User: A phenylalanine on one of the target's helices sits right beside a glycine, making a greasy patch with room next to it. The target is a heme-binding protein from Novosphingobium sp. AAP83, and the binder is a 93-residue minibinder.

Target sequence, possibly a single domain: MGSQTMGDAVIALAVARKQTVTVAIVDAGGNLLYFRRMDGTGTGTIPAAIGKAKSALALEAPTQTFSDMASRNLGLALGFLSSDFTILGGGQPIRINGMVVGGIAVSGGAGGEDDLYNNAGLAAIGATLAD

Starting binder: SDKPKKMPKKVVEREAKRKLKKPRKHAAKVRKNPPKTLEQRLKVYIKKHEQMIDFFEFMAAYTGGEQRRIYKEAVKMLKKVLKRHKKKLAALQ

A model of the two together, with the target as the first chain:
Amino acid sequence: MGSQTMGDAVIALAVARKQTVTVAIVDAGGNLLYFRRMDGTGTGTIPAAIGKAKSALALEAPTQTFSDMASRNLGLALGFLSSDFTILGGGQPIRINGMVVGGIAVSGGAGGEDDLYNNAGLAAIGATLAD
Amino acid sequence: SDKPKKMPKKVVEREAKRKLKKPRKHAAKVRKNPPKTLEQRLKVYIKKHEQMIDFFEFMAAYTGGEQRRIYKEAVKMLKKVLKRHKKKLAALQ
Repeated sequence: MGSQTMGDAVIALAVARKQTVTVAIVDAGGNLLYFRRMDGTGTGTIPAAIGKAKSALALEAPTQTFSDMASRNLGLALGFLSSDFTILGGGQPIRINGMVVGGIAVSGGAGGEDDLYNNAGLAAIGATLAD
Repeated sequence: SDKPKKMPKKVVEREAKRKLKKPRKHAAKVRKNPPKTLEQRLKVYIKKHEQMIDFFEFMAAYTGGEQRRIYKEAVKMLKKVLKRHKKKLAALQ
């Protein structure tokens, strides 16, 4: 899957932008393949990045999609949370040849830029952001 | 008849936080879990999707307007993913 290539691309972009982020990548079984929290990134990004990567994998969709719906419906947010989903923006499924094979997530990006970083990771292996 | 006890708000919040942080009583016994296979993970996803669909269909029945529409849209999306998970699981068995 190239998880090292993806994660390193995220970190390289963060360094170039003088920002600190946390990135997590999981395989198709939801097992952690890559994790990095840059120095100075808050510890709350640890469960957020891991949770978002796993959630994007399981839902086969960007977590932003469900986060947007949940922002208008508290009961929806609570239902996802009760099933241990993290529906905060910044989680993306990893698709290769039309199949979801993992999940990637970034937390700690400024102003909703988590998917900008996810795109850098996905692009490094020839993948793209999902809808 | 006895009046129900009113717990102070701070006590209720402290008890809720305690329950959220209480250690798993069988942690030492459970650490023999093997890494999850794709089959095992798909079974977990199917169960979670079914539980969420059931809950959101229940909530939709007791709400109206925009709230109901949001529940129904989420159910529609979850059902599509559930079908894909079931198909993948069947292909492994």

How do they fit together?

Expert: That pair is the target's F80 and G79. The binder's second helix lies across them, while its third runs past target N73 and E60. Every structure and outcome here comes from computed predictions, not measurements.

User: After L78V/K88I, does the binder hold the target more or less avidly?

Expert: Less avidly, the predictions suggest. In the binder's third helix, the shorter valine no longer reaches target F80, and isoleucine cannot keep lysine's salt bridge to target E60. Either loss could be responsible.

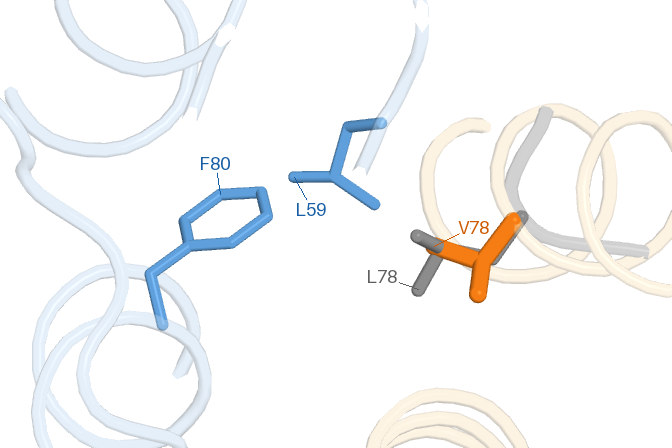
Binder L78V near target L59 and F80, with the old side chain gray, the new one orange and target residues blue. Here and below, any dashes link polar atoms that lie close in one sampled model; some don't hold up in repeat predictions, and the text doesn't count them.

User: Explain what R31E/Y45R/F56L does to binding.

Expert: It leaves predicted binding about unchanged. Binder R45 keeps tyrosine's packing on target L57 and A58 and adds a hydrogen bond to the A28 backbone. Leucine at 56 retains target L76 but loses G79 and F80, perhaps offsetting that gain. Position 31 makes no lasting contact either way. The starting binder remains the parent sequence.

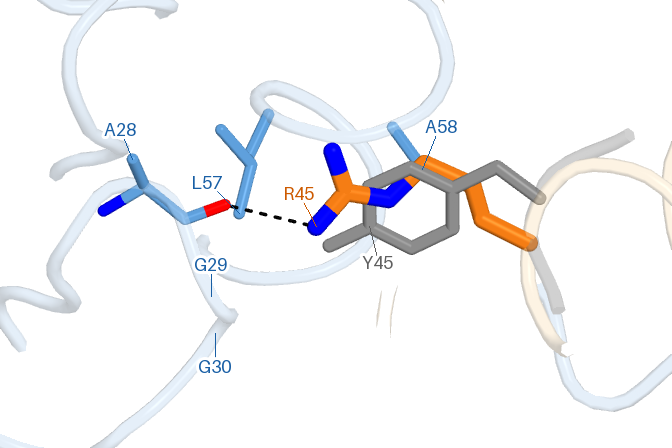
Binder Y45R beside target A28, L57 and A58.

User: How does Y45V/F56Y compare with the parent sequence in affinity?

Expert: It is predicted to outperform it, and becomes the parent sequence. Binder Y56 keeps the ring's packing on target L76, G79 and F80, and adds hydrogen bonds to the L76 and F80 backbone. The smaller V45 touches only target A58, while binder R41 now bonds to the target's K54 backbone. Neither mutation can be credited alone.

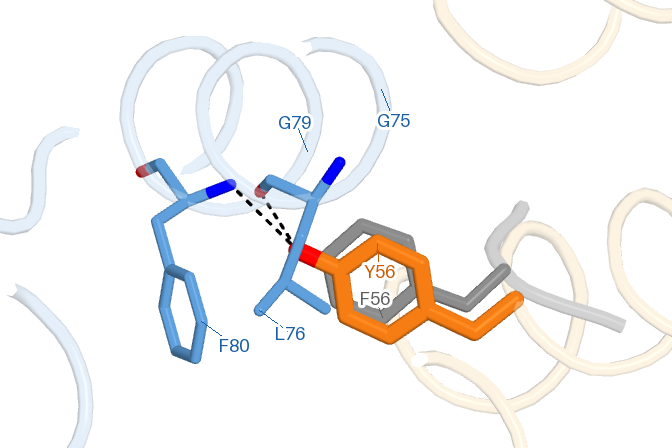
Binder F56Y against target L76, G79 and F80.

User: Does M52Q/R84Y give the target a stronger partner?

Expert: No, a far weaker one by prediction, with no reliable docked arrangement. Binder M52 lies on target G79, F80, S83 and F85, a largely greasy surface that probably suits a polar amide poorly. Tyrosine at 84 also removes the charge that pairs with target E60.

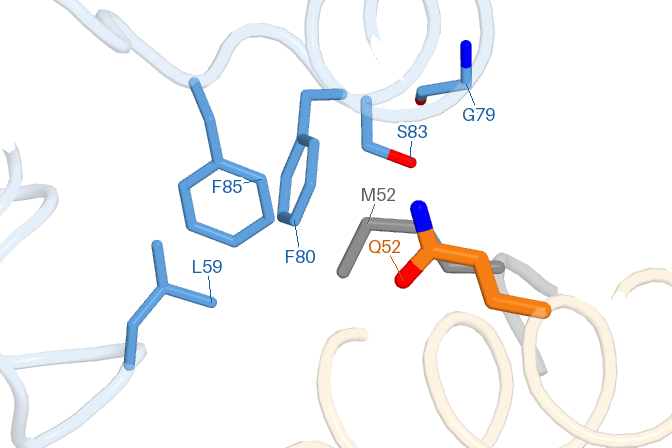
Binder M52Q, overlaid on the parent pose, near target F80 and F85.

User: What would you expect Q67D/A74L to do to binding strength?

Expert: Probably weaken it greatly. Binder Q67 hydrogen-bonds to target N73 and the R72 backbone, whereas the shorter aspartate only grazes N73. Leucine at 74 gains packing on target F66, M69, L76 and F80, but the added contact does not rescue this mutant.

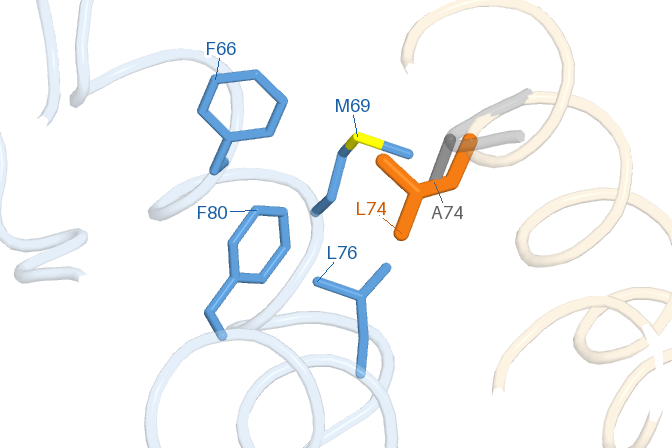
Binder A74L among target F66, M69, L76 and F80.

User: What happens to binding in the P35K/Y56R mutant?

Expert: It likely drops sharply, and the complex cannot be placed with confidence. Binder P35, in a loop, only brushes target N31. Arginine at 56 would bring a charge against target L76 and F80, a plausible cause, though losing the proline could also matter.

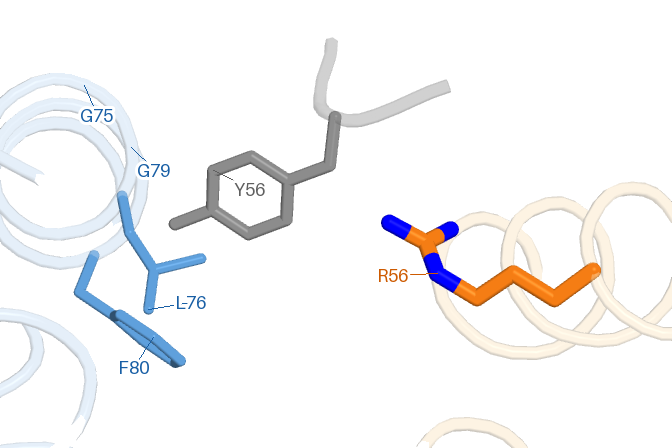
Binder Y56R, overlaid on the parent pose, near target L76 and F80.

User: After Q67I/R84M, is binding more or less avid?

Expert: Far less avid in the model, which finds no trustworthy pose. These hydrocarbon-rich side chains cannot reproduce binder Q67's side-chain hydrogen bonds around target N73 or R84's salt bridge to target E60. Their separate costs are unknown.

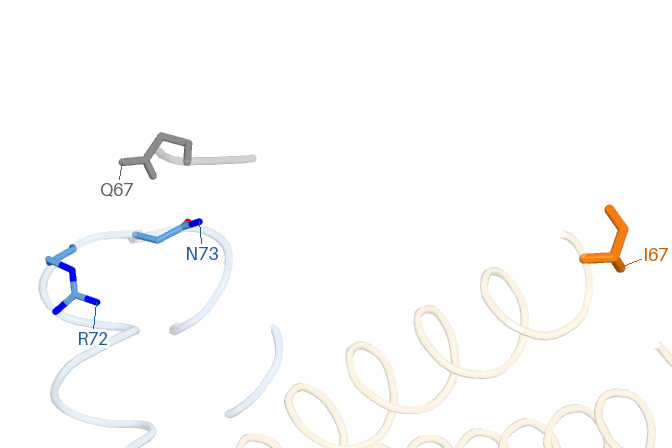
Binder Q67I, overlaid on the parent pose, beside target R72 and N73.

User: Explain the effect of L20R/Y56F.

Expert: Predicted binding is essentially unchanged. In the binder's first helix, R20 gives up leucine's contacts with target L78 and S82. F56 loses the hydrogen bonds but still covers target L76, G79 and F80, suggesting that the hydroxyl is dispensable.

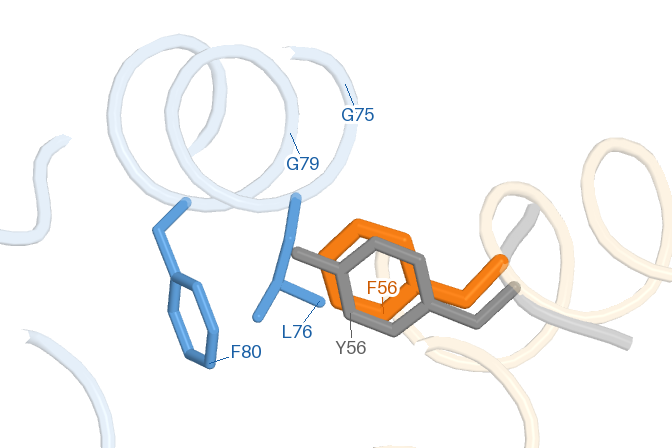
Binder Y56F against target L76, G79 and F80.

User: How does L38W/M52Y measure up to the parent sequence?

Expert: It falls far short in the predictions, without a dependable pose. Binder L38 rests on target A28, and M52 fits against F80 and F85. Bulky, rigid rings may crowd either spot.

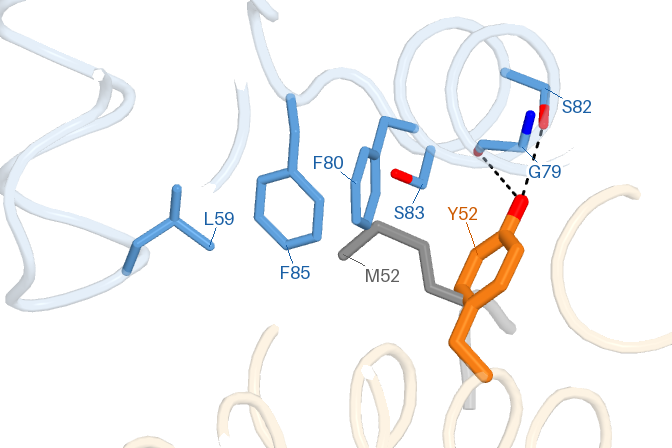
Binder M52Y near target G79, F80, S83 and F85.

User: Does L20I/K88A make a stronger partner?

Expert: No, a weaker one is predicted. Binder I20 loses target L78 and S82, and A88 loses the salt bridge to target E60. Since L20R shed the same contacts in a neutral mutant, position 88 is the likelier cause.

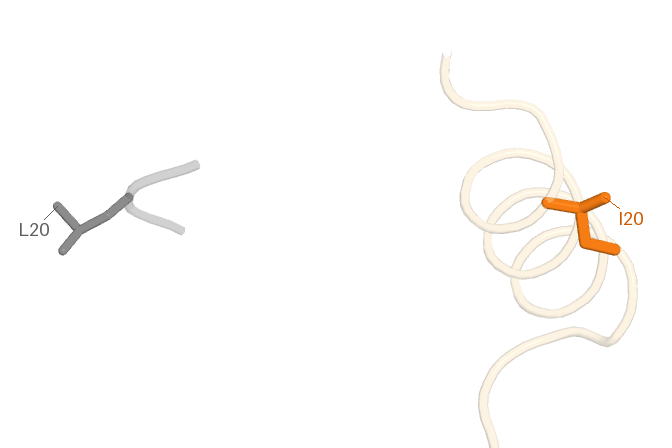
Binder L20I, with the old binder overlaid on the new pose and no target residue close enough to draw.

User: What should H49F/V81T do to binding?

Expert: Probably strengthen it, so both mutations enter the parent sequence. Binder F49 trades histidine's hydrogen bond to the target's A58 backbone for packing on A58, L59 and F85, a good setting for a nonpolar ring. T81 keeps valine's packing on target L59 and E60, and adds a hydrogen bond to the L59 backbone. Either could help.

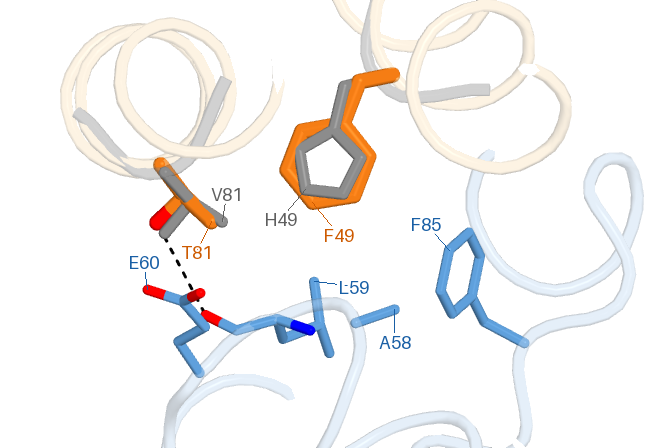
Binder H49F and V81T around target A58, L59, E60 and F85.

User: What happens with P23Q/M77F/K88R?

Expert: Binding likely goes up, and this becomes the parent sequence. Proline at binder 23 has no stable contact, whereas glutamine hydrogen-bonds to target S83 and the G79 backbone. Nearby, binder R24 and A27 now meet target S82 and S83, perhaps because removing proline lets the first helix settle. F77 keeps target F66 and exchanges M69 for L59 and A61. R88 swaps the bridge to target E60 for a bond to the V100 backbone.

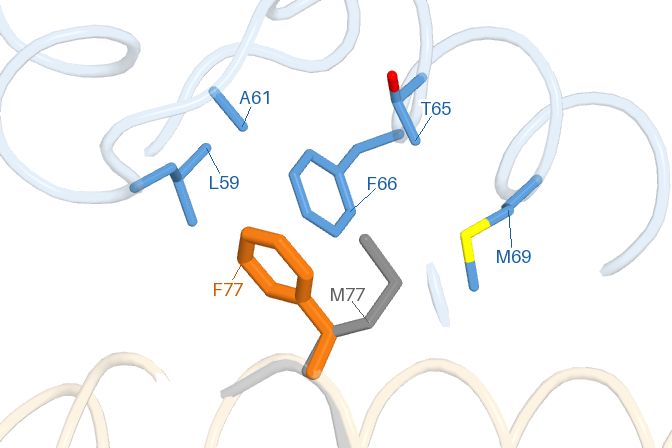
Binder M77F near target L59, A61, F66 and M69.

User: Is Q23M/F77Q more or less avid?

Expert: Apparently neither, as modelled. Binder M23 packs on target G79 and S82 without glutamine's hydrogen bonds, and Q77 touches only target F66. Neither those bonds nor the ring seems essential.

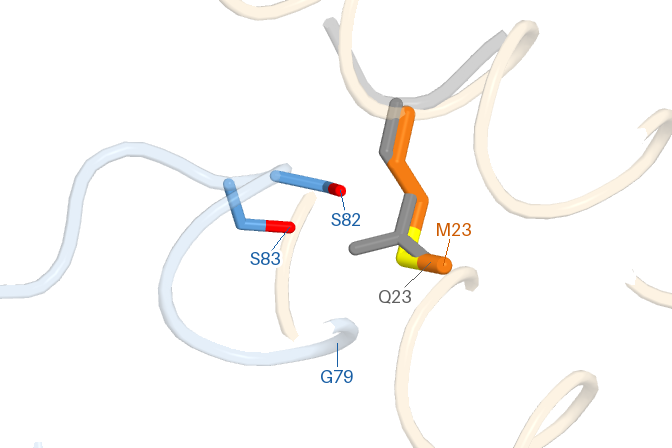
Binder Q23M beside target G79, S82 and S83.

User: Explain what R31N/Y56M does.

Expert: It leaves computed binding about level. Binder N31 turns a salt bridge with target D84 into a hydrogen bond. M56 still covers target L76, G79 and F80, so nonpolar packing may suffice without a ring.

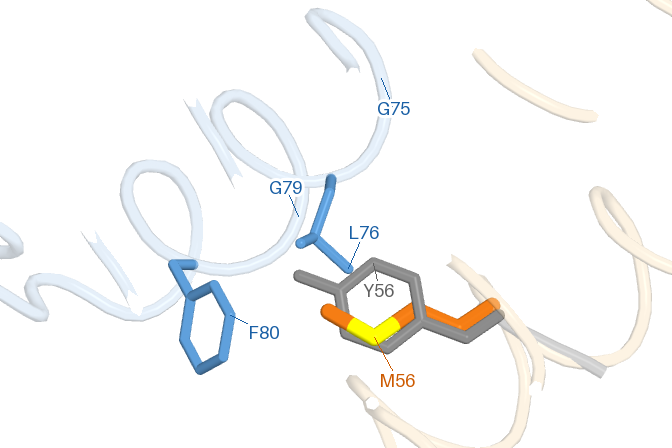
Binder Y56M against target L76, G79 and F80.

User: How does Q23M/R31K/F77M compare in affinity?

Expert: It closely matches the parent sequence in the predictions. Binder K31 preserves the charge pairing with target D84, M23 again packs on target G79 and S82, and M77 keeps target F66.

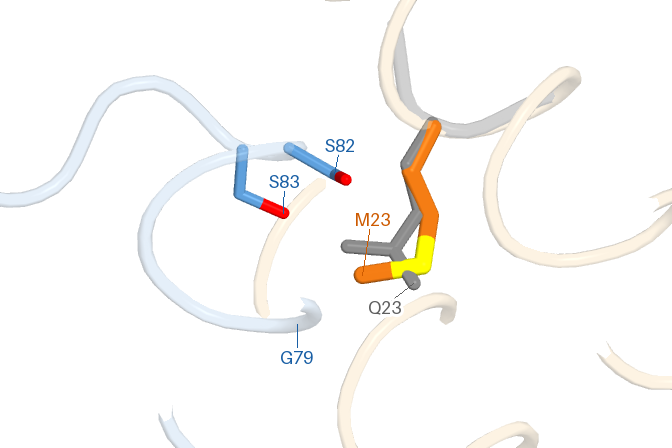
Binder Q23M near target G79, S82 and S83.

User: Does Y56F/I70Y give the target a stronger partner?

Expert: No, a predicted equivalent. Binder F56 again keeps the packing around target F80. Y70 holds target R72 and N73 but loses M69, and binder E66's salt bridge to R72 disappears at no evident cost.

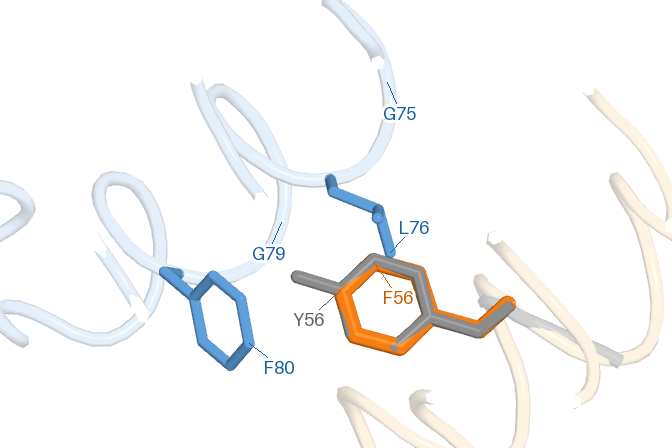
Binder Y56F near target L76, G79 and F80.

User: What would you expect from R24A/F77D?

Expert: Probably no change. Binder 24 bonds to target S82 from backbone to backbone, which alanine can also do. Even aspartate at 77 stays against target F66, suggesting a permissive position.

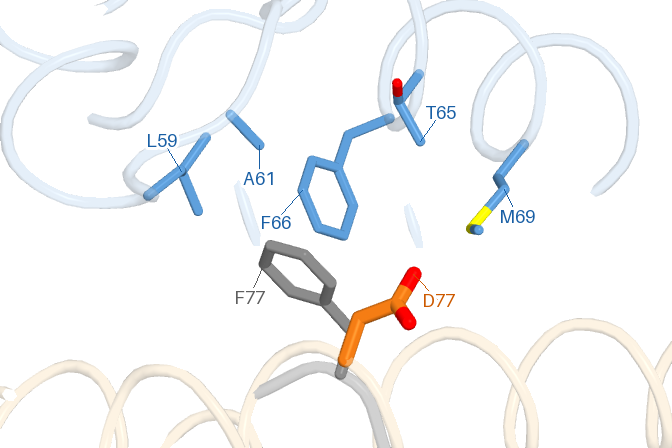
Binder F77D near target L59, A61 and F66.

User: What happens to binding with Q23E/R31K/R41Y?

Expert: It likely stays put. Binder E23 retains the hydrogen bond to target S83, and K31 the bridge to target D84. Y41 packs on target G29 and L57, giving up G30 and the bond to the K54 backbone.

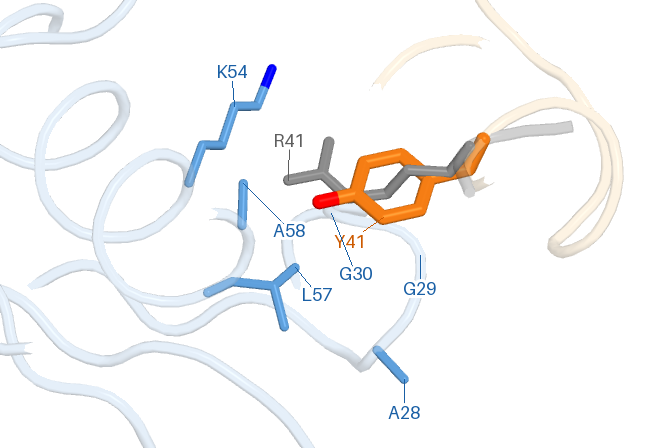
Binder R41Y near target G29, G30, K54 and L57.

User: Which design comes out best, and what does this target want?

Expert: The best carries P23Q/Y45V/H49F/F56Y/M77F/V81T/K88R. Its modelled interface is confident, and it is predicted to bind far better than the starting binder.

Final sequence: SDKPKKMPKKVVEREAKRKLKKQRKHAAKVRKNPPKTLEQRLKVVIKKFEQMIDFYEFMAAYTGGEQRRIYKEAVKFLKKTLKRHKKRLAALQ

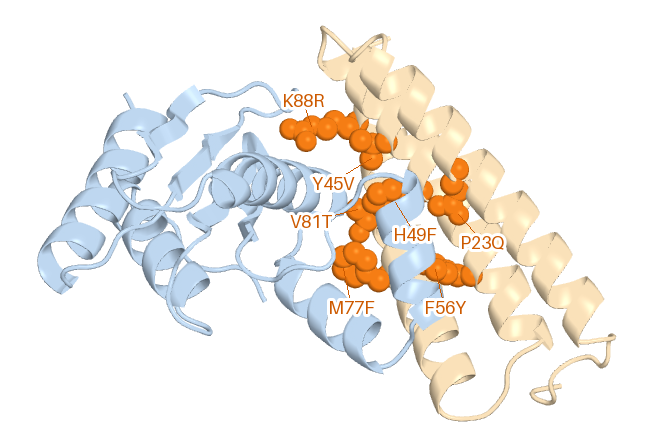
The final complex, with the target pale blue, the binder pale orange and side chains that differ from the start as orange spheres.

The predictions favor a nonpolar center over target L59, L76, F80 and F85: phenylalanine at binder 49, methionine at 52, and tyrosine, phenylalanine or methionine at 56. Around it, they favor binder Q67 bonding to target N73, R84 pairing with E60, a small side chain such as threonine at 81, and a basic residue at 88. The binder's first helix meets target S82 and S83 with glutamine, methionine or glutamate replacing proline at 23. Binder positions 24, 31 and 77 appear tolerant.

The changes to avoid are glutamine or a bulky ring at binder 52, arginine at 56, loss of Q67, and loss of the positive charge at 84 or 88. Each comes paired with another mutation, so these individual assignments remain inferences.